# A two-helix minibinder against a PIN-family toxin

## The starting interface

The target is the PIN-family toxin component of a toxin-antitoxin system from Chloroflexota.

Target sequence: MSDKLKAVFDTQIFLRALIKSASVNARITSLEFRNSFVLYISDAIEAEIVEVLNRPRIRSKFPQITDDLVAGTLSDLRQAQRVTVDVVEQVSRDPKDDMFLACAKAAEADYLVSADNDLLVLEQYGSTRIVDAVTFLDVLIRIQENRD

Starting binder, 66 residues: QEEERRLSREEIERRFREFIKDMAEVLAVLFKRYENGKTSLEKLERRVRKLLIEDVARFFEELANQ

A model of the two together, with the target as the first chain:
């Protein structure tokens, strides 16, 4: 019921997953773990994902990022839970990072998964733990194995 | 019209080395869980086997579609 782990991902997780299909980032975004947690997003986060994945320089540098892969990513994001973010507190040095923290607070997320050292250095925001993809993969495997 | 050329041996080898490096990071998570007593040898073997089979297949499928 409401026992599923709640997570927010920064934009770099999705970009890196599409660039390197065998990476830890690709694993935590894959169908393998779809039922292990609930992904939360805001309109601001979705807009950033769409903008980043459609940048001409990114598409030309990484031709493996095709229109079909981007469409698939956006289709998967429609299955994420949406939260409305009314207030974005200025916590980090980068305003774009603050939108992930605001989303995590609004979702009451257990984890914010990030590749950004400015977020990772915080370690925690309220009850939300801020972790890298390697740490989050370990969490997801534990959930699947259900070891006490 | 210009026909698309096959990837060079050097480019394939470069991509394979990156793939191995990425896979090694995932494998490290799996082996560390076993070392720390968080999983069994049977579960470790099953996950490693699945990862190696599926990821190698995907690597070559992606090469063929380039």
């Amino acid at each position: 019921m409401s026992d599923k782990l709640k997570a927010v991902f920064d934009t770099q997780i999705f970009l890196r997953a599409l660039i390197k299909s065998a990476s830890v980032n690709a694993r935590i975004t894959s169908l393998e773990f779809r039922n292990s947690f609930v992904l939360y997003i805001s309109d601001a986060i979705e807009a950033e994902i769409v903008e980043v994945l459609n940048r001409p320089r990114i598409r030309s540098k990484f031709p493996q990022i095709t229109d079909d892969l981007v469409a698939g990513t956006l289709s998967d994001l429609r299955q994420a839970q949406r939260v409305t973010v009314d207030v974005v507190e200025q916590v980090s040095r980068d305003p774009k990072d603050d939108m992930f923290l605001a989303c995590a607070k609004a979702a009451e997320a257990d984890y914010l998964v990030s590749a950004d050292n400015d977020l990772l250095v915080l370690e925690q925001y309220g009850s939300t733990r801020i972790v890298d993809a390697v740490t989050f993969l370990d969490v997801l495997i534990r959930i699947q194995e259900n070891r006490d | 019209q210009e026909e698309e050329r096959r990837l060079s041996r050097e480019e394939i080898e470069r991509r394979f080395r990156e793939f191995i490096k990425d896979m090694a990071e995932v494998l490290a998570v799996l082996f560390k869980r076993y070392e720390n007593g968080k999983t069994s040898l049977e579960k470790l073997e099953r996950r490693v086997r699945k990862l190696l089979i599926e990821d190698v297949a995907r690597f070559f499928e992606e090469l063929a579609n380039q």

All structures and binding outcomes here are computed, and none has been measured.

The binder's two helices lie across a target surface with two ends. At one, binder F19, D22 and E62 meet the target's K20–S23 loop. At the other, binder R33 forms salt bridges with target D138 and E145, and binder R47 with target E32 and E145. Between them, binder V26 and V29 rest against target V24 and L137, respectively, and binder L51, D55 and R58 surround target R27.

Substitutions always refer to the binder. Each mutant is made from, and compared with, the best design so far.

## Target R27 and the acidic patch

L51H/E54D is predicted to bind worse than the starting design. On helix 2, H51 adds hydrogen bonds to target R27 and E32 where leucine only lay against R27, and D54 grazes R27. Elsewhere, binder E25 leaves target V134 and binder K38 loses its salt bridge to target D138, which may outweigh the gains.

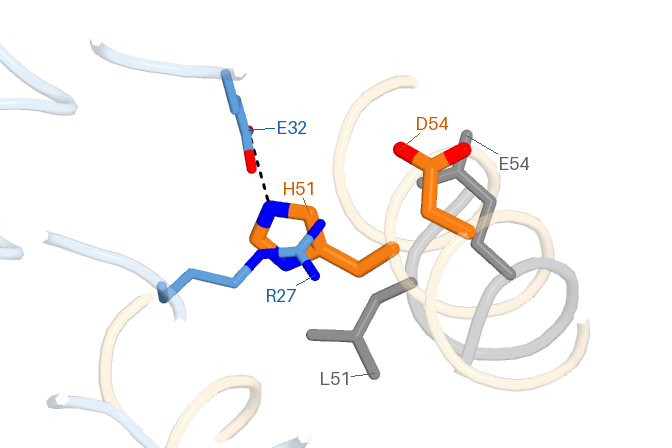
L51H/E54D beside target R27 and E32, with old side chains in gray, new ones in orange and target residues in blue. Here and below, any dashes link polar atoms that lie close in one sampled model; only those that persist from model to model count as bonds in the text.

R33N/E62R is expected to hurt greatly. The mutant cannot be placed reliably on the target, so its contacts are unknown. Asparagine lacks the reach and charge with which R33, on helix 1, spans target D138 and E145, and E62R replaces a hydrogen-bond partner of target S21.

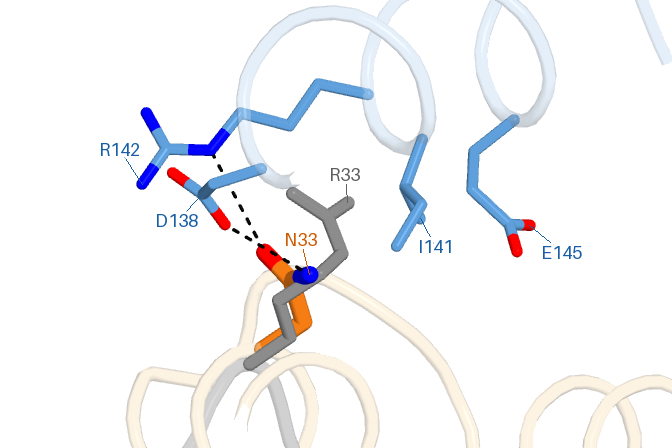
R33N with target D138, I141, R142 and E145.

With E25S/R33H/E62D, predicted affinity is far lower, and the binding mode is uncertain. All three side chains become shorter, plausibly weakening the hold on target V24 and V134, the acidic D138/E145 pair, and S21, respectively.

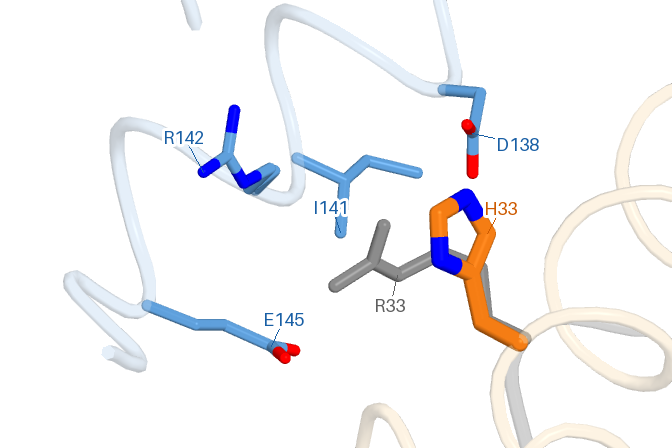
R33H, laid onto the earlier design's pose, with target D138, I141, R142 and E145.

R33Q/R47N/L51K scores far below the starting design and yields no dependable complex. Neutral amides cannot reproduce the salt bridges of either arginine, and K51 would bring positive charge close to target R27.

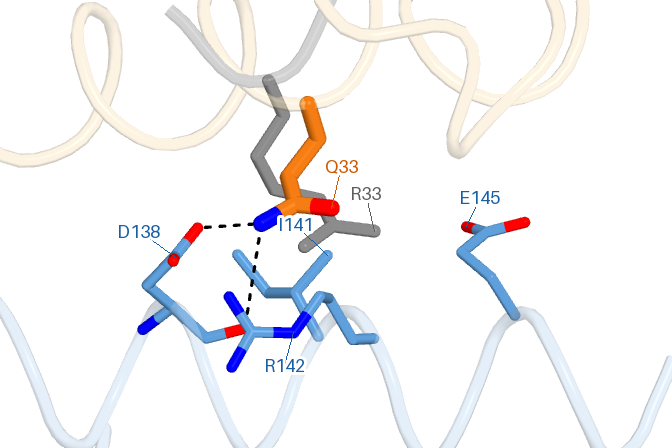
R33Q with target D138, I141, R142 and E145.

## The helix faces and the K20–S23 loop

L30Y/K50R is expected to enhance affinity and becomes the best design so far. On helix 1, Y30 settles against target I141, which leucine only brushed. On helix 2, R50 forms a salt bridge with target E32, whereas lysine had no lasting partner. Binder K43 also gains a hydrogen bond to the backbone of target E145. Both the nonpolar coverage and the charge pairing could contribute.

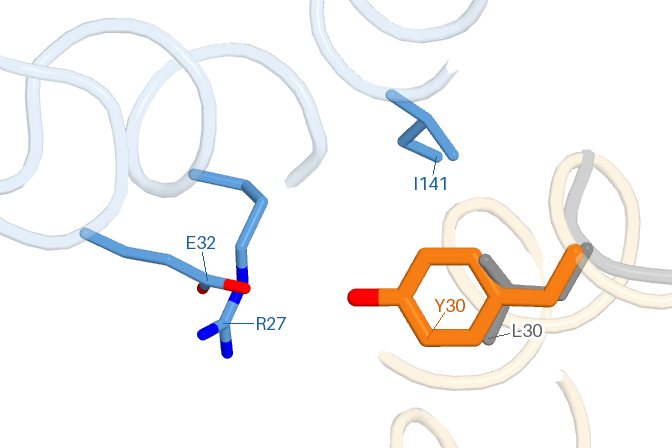
L30Y with target R27, E32 and I141.

V26R/E62R is predicted to bind much worse, with no credible placement. V26 sits against target V24 and R27, where a long cation would probably be crowded and repelled. The glutamate that bonds to target S21 is also removed, so the cause is ambiguous.

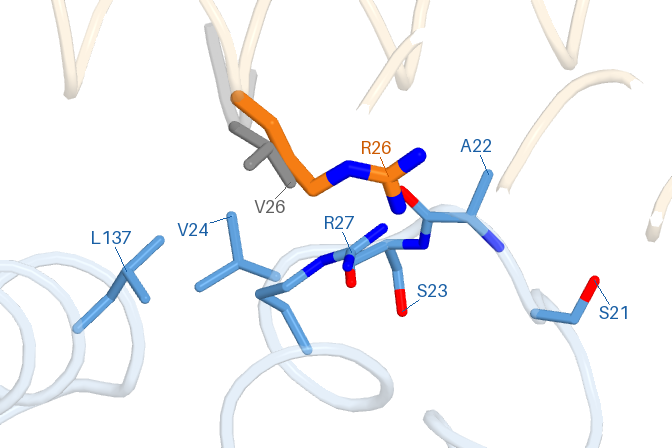
V26R, laid onto the earlier design's pose, with target S23, V24, R27 and nearby residues.

D22Q/K38Y/R47H is expected to reduce affinity. Q22 trades a salt bridge with target K20 for hydrogen bonds to the backbone of target A22 and S23, while binder E18 picks up K20. Y38, in the binder's loop, remains marginal. H47 only skims target E145, giving up arginine's links to target E32, I141 and Q144 along with the E145 salt bridge, which seems the likeliest cost.

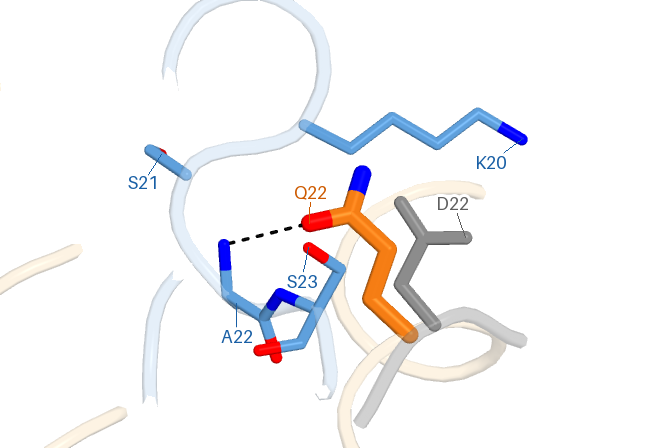
D22Q with target K20, S21, A22 and S23.

For V29S/R47Y/D55W, predicted affinity is much lower and the pose is unresolved. Serine offers target L137 less nonpolar surface than valine, tyrosine cannot form the salt bridges of R47, and tryptophan replaces the acidic partner of target R27 with a bulky ring.

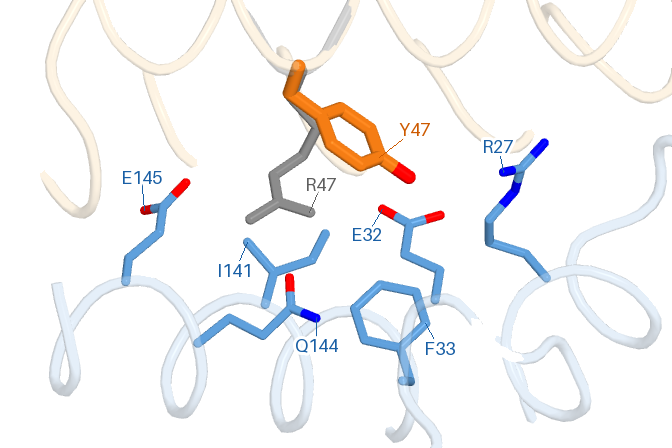
R47Y, laid onto the earlier design's pose, with target E32, I141, Q144, E145 and nearby residues.

F19V/E25L/K38G is expected to hurt severely, and no trustworthy complex emerges. F19 lies against target A22, but E25 and K38 make only faint contacts in this background, so the old contacts explain little. Valine and glycine might unsettle the binder's own structure.

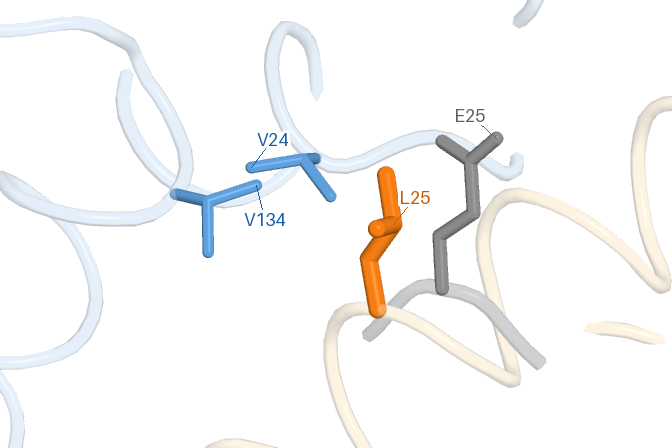
E25L with target V24 and V134.

F19H/D55S/R58K scores above the best design so far and replaces it. H19 keeps the contact with target A22. S55 gives up the salt bridge to target R27, while K58 rests against target S21 without the charge conflict that R58 had with R27. Relief of that repulsion may help, although binder R50 loses its salt bridge and binder R33 and K43 lose hydrogen bonds to the target backbone. The contacts do not fully explain the gain.

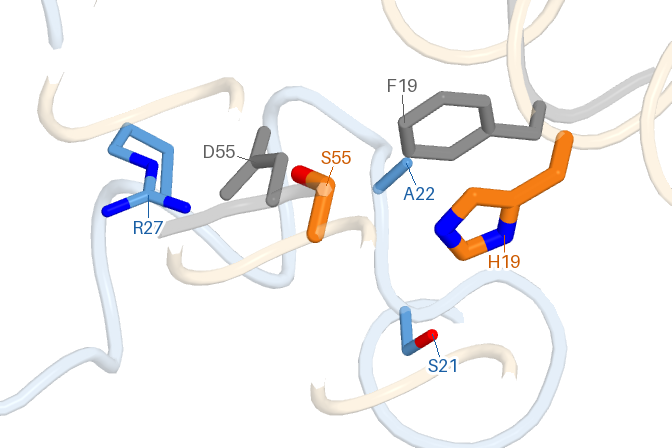
F19H/D55S with target S21, A22 and R27.

## Around target I141 and E32

H19V/Y30K/R50N is predicted to bind far worse, leaving the docking uncertain. It removes the rings that meet target A22 and I141, together with the arginine beside target E32. Lysine is probably a poor substitute for tyrosine against isoleucine.

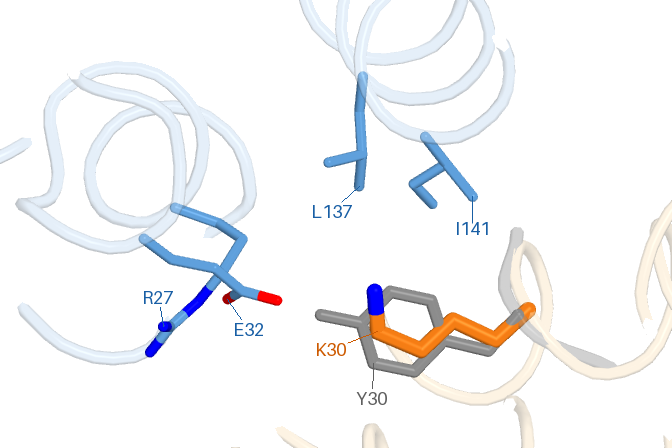
Y30K, laid onto the earlier design's pose, with target R27, E32, L137 and I141.

H19F/R33H/R50H is expected to reduce affinity. F19 still meets target A22, and H50 still meets target E32. H33 stays against target I141 and R142, but offers a hydrogen bond to target D138 in place of the salt bridges to D138 and E145. Binder R47 also loses target E32 and I141. The complex can evidently be modelled without R33, and weaker charge pairing plausibly explains the decline.

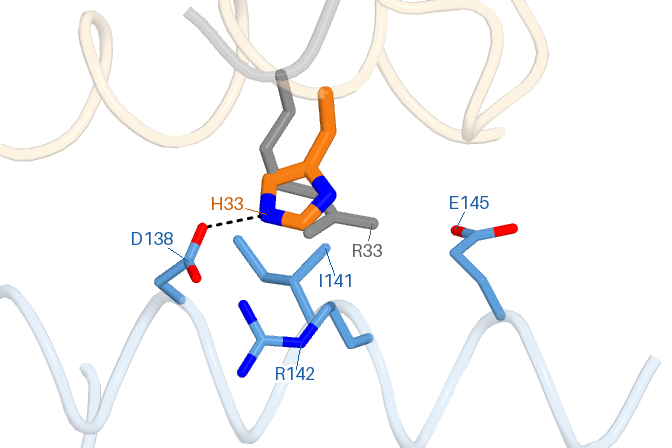
R33H with target D138, I141, R142 and E145.

E13A/L51H/E54D leaves predicted affinity about the same and is not kept. Position 13 stays clear of the target, and H51 only brushes target A22 and R27. D54 loses the salt bridge that E54 makes with R27 in this background, but also escapes the like charge of target E32, so the effects may cancel.

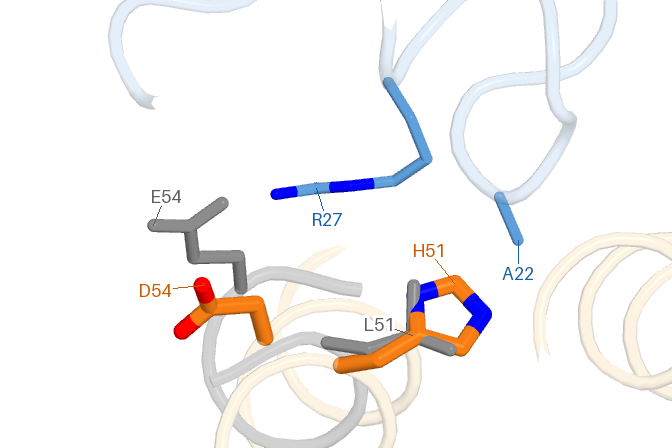
L51H/E54D with target A22 and R27.

R14E/T39S/L51H scores about level with the best design so far, which stays in place. Position 14 has no stable target contact before or after. H51 gains a hydrogen bond to target R27 and binder R50 regains its salt bridge to target E32, perhaps offset by S39 losing threonine's hydrogen bond to target E145.

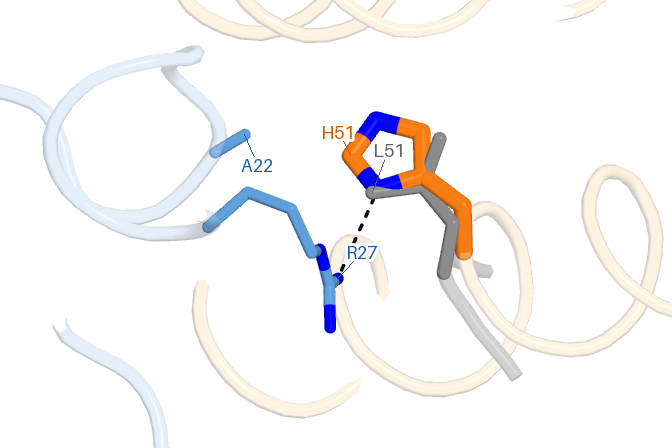
L51H with target A22 and R27.

E25L/Y30E/R47E is expected to hurt badly, and its position on the target is undefined. E47 would face target E32 and E145 with the same charge, E30 would put a carboxylate against nonpolar target I141, and L25 alters the contact with target V24 and V134.

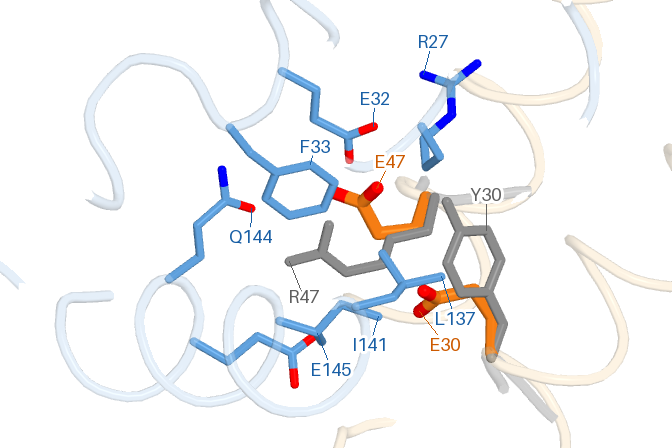
R47E and Y30E, laid onto the earlier design's pose, with target E32, I141, E145 and nearby residues.

Y30R/S55R/E62F scores far below the best design so far, without a reliable pose. The ring over target I141 is removed, R55 would approach the like charge of target R27, and phenylalanine cannot hydrogen-bond to target S21.

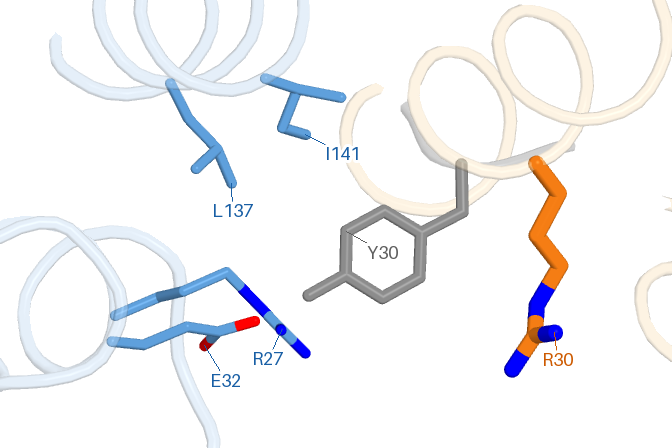
Y30R with target R27, E32, L137 and I141.

## Target E145 and helix 2

With T39S/K43S/L51H, predicted affinity is higher, and all three substitutions are carried forward. S39 keeps the loop's hydrogen bond to target E145, and S43 adds another where lysine merely leaned against it. H51 rests on target A22 and hydrogen-bonds to target R27. Because T39S and L51H were neutral alongside R14E, K43S is a plausible contributor, though it is never tested alone.

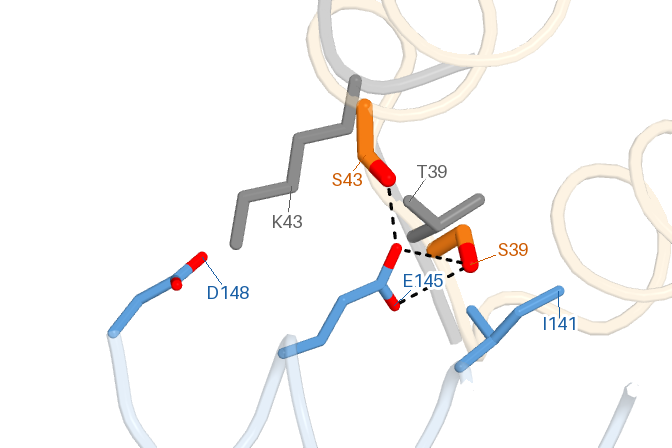
T39S/K43S with target I141, E145 and D148.

R47M/R50P is predicted to bind worse. M47 retains contact with target I141 and E145, but loses the salt bridges and the hydrogen bond to target Q144. P50 abandons target E32 and may distort helix 2, where binder E54 also loses its salt bridge to target R27. Nonpolar contact alone appears not to replace these arginines.

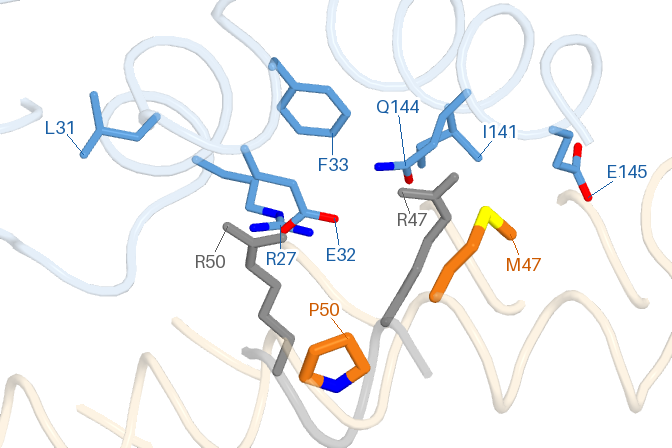
R47M/R50P with target R27, E32, I141, Q144, E145 and nearby residues.

## What the target favors

The best design overall carries F19H/L30Y/T39S/K43S/K50R/L51H/D55S/R58K. It is predicted to bind far better than the starting design, and its interface is modelled with confidence.

Final binder: QEEERRLSREEIERRFREHIKDMAEVLAVYFKRYENGKSSLESLERRVRRHLIESVAKFFEELANQ

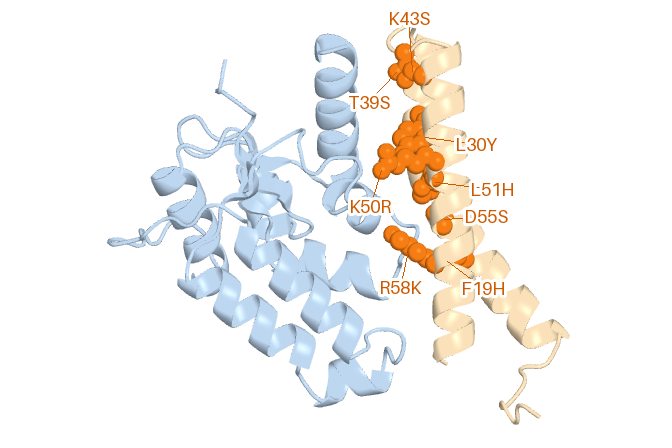
The final complex, with the target in pale blue, the binder in pale orange and side chains that differ from the start as orange spheres.

The predictions favor long, positive side chains facing the target's acids: binder R33 for D138 and E145, R47 for E32 and E145, and R50 for E32. Every mutant replacing R33 or R47 scores lower, although each also carries other substitutions. Small hydroxyl side chains at binder positions 39 and 43 suit the edge of target E145.

In the middle, the models favor compact nonpolar residues at binder positions 26 and 29 and tyrosine at 30, covering target V24, L137 and I141. Target R27 accommodates binder H51 and E54, while a salt bridge from position 55 appears dispensable. Along the target's K20–S23 loop, the favored arrangement is a ring at binder position 19, aspartate at 22 to pair with K20, and K58 and E62 bonding to S21.

The predictions argue against charged residues at binder position 30, added positive charge at 26, 51 or 55 near target R27, an acid at 47, and proline within helix 2. Valine at 19 and replacements of binder E25 or E62 occur only in mutants with much lower predicted affinity, so they are also best avoided, though their individual costs are unknown.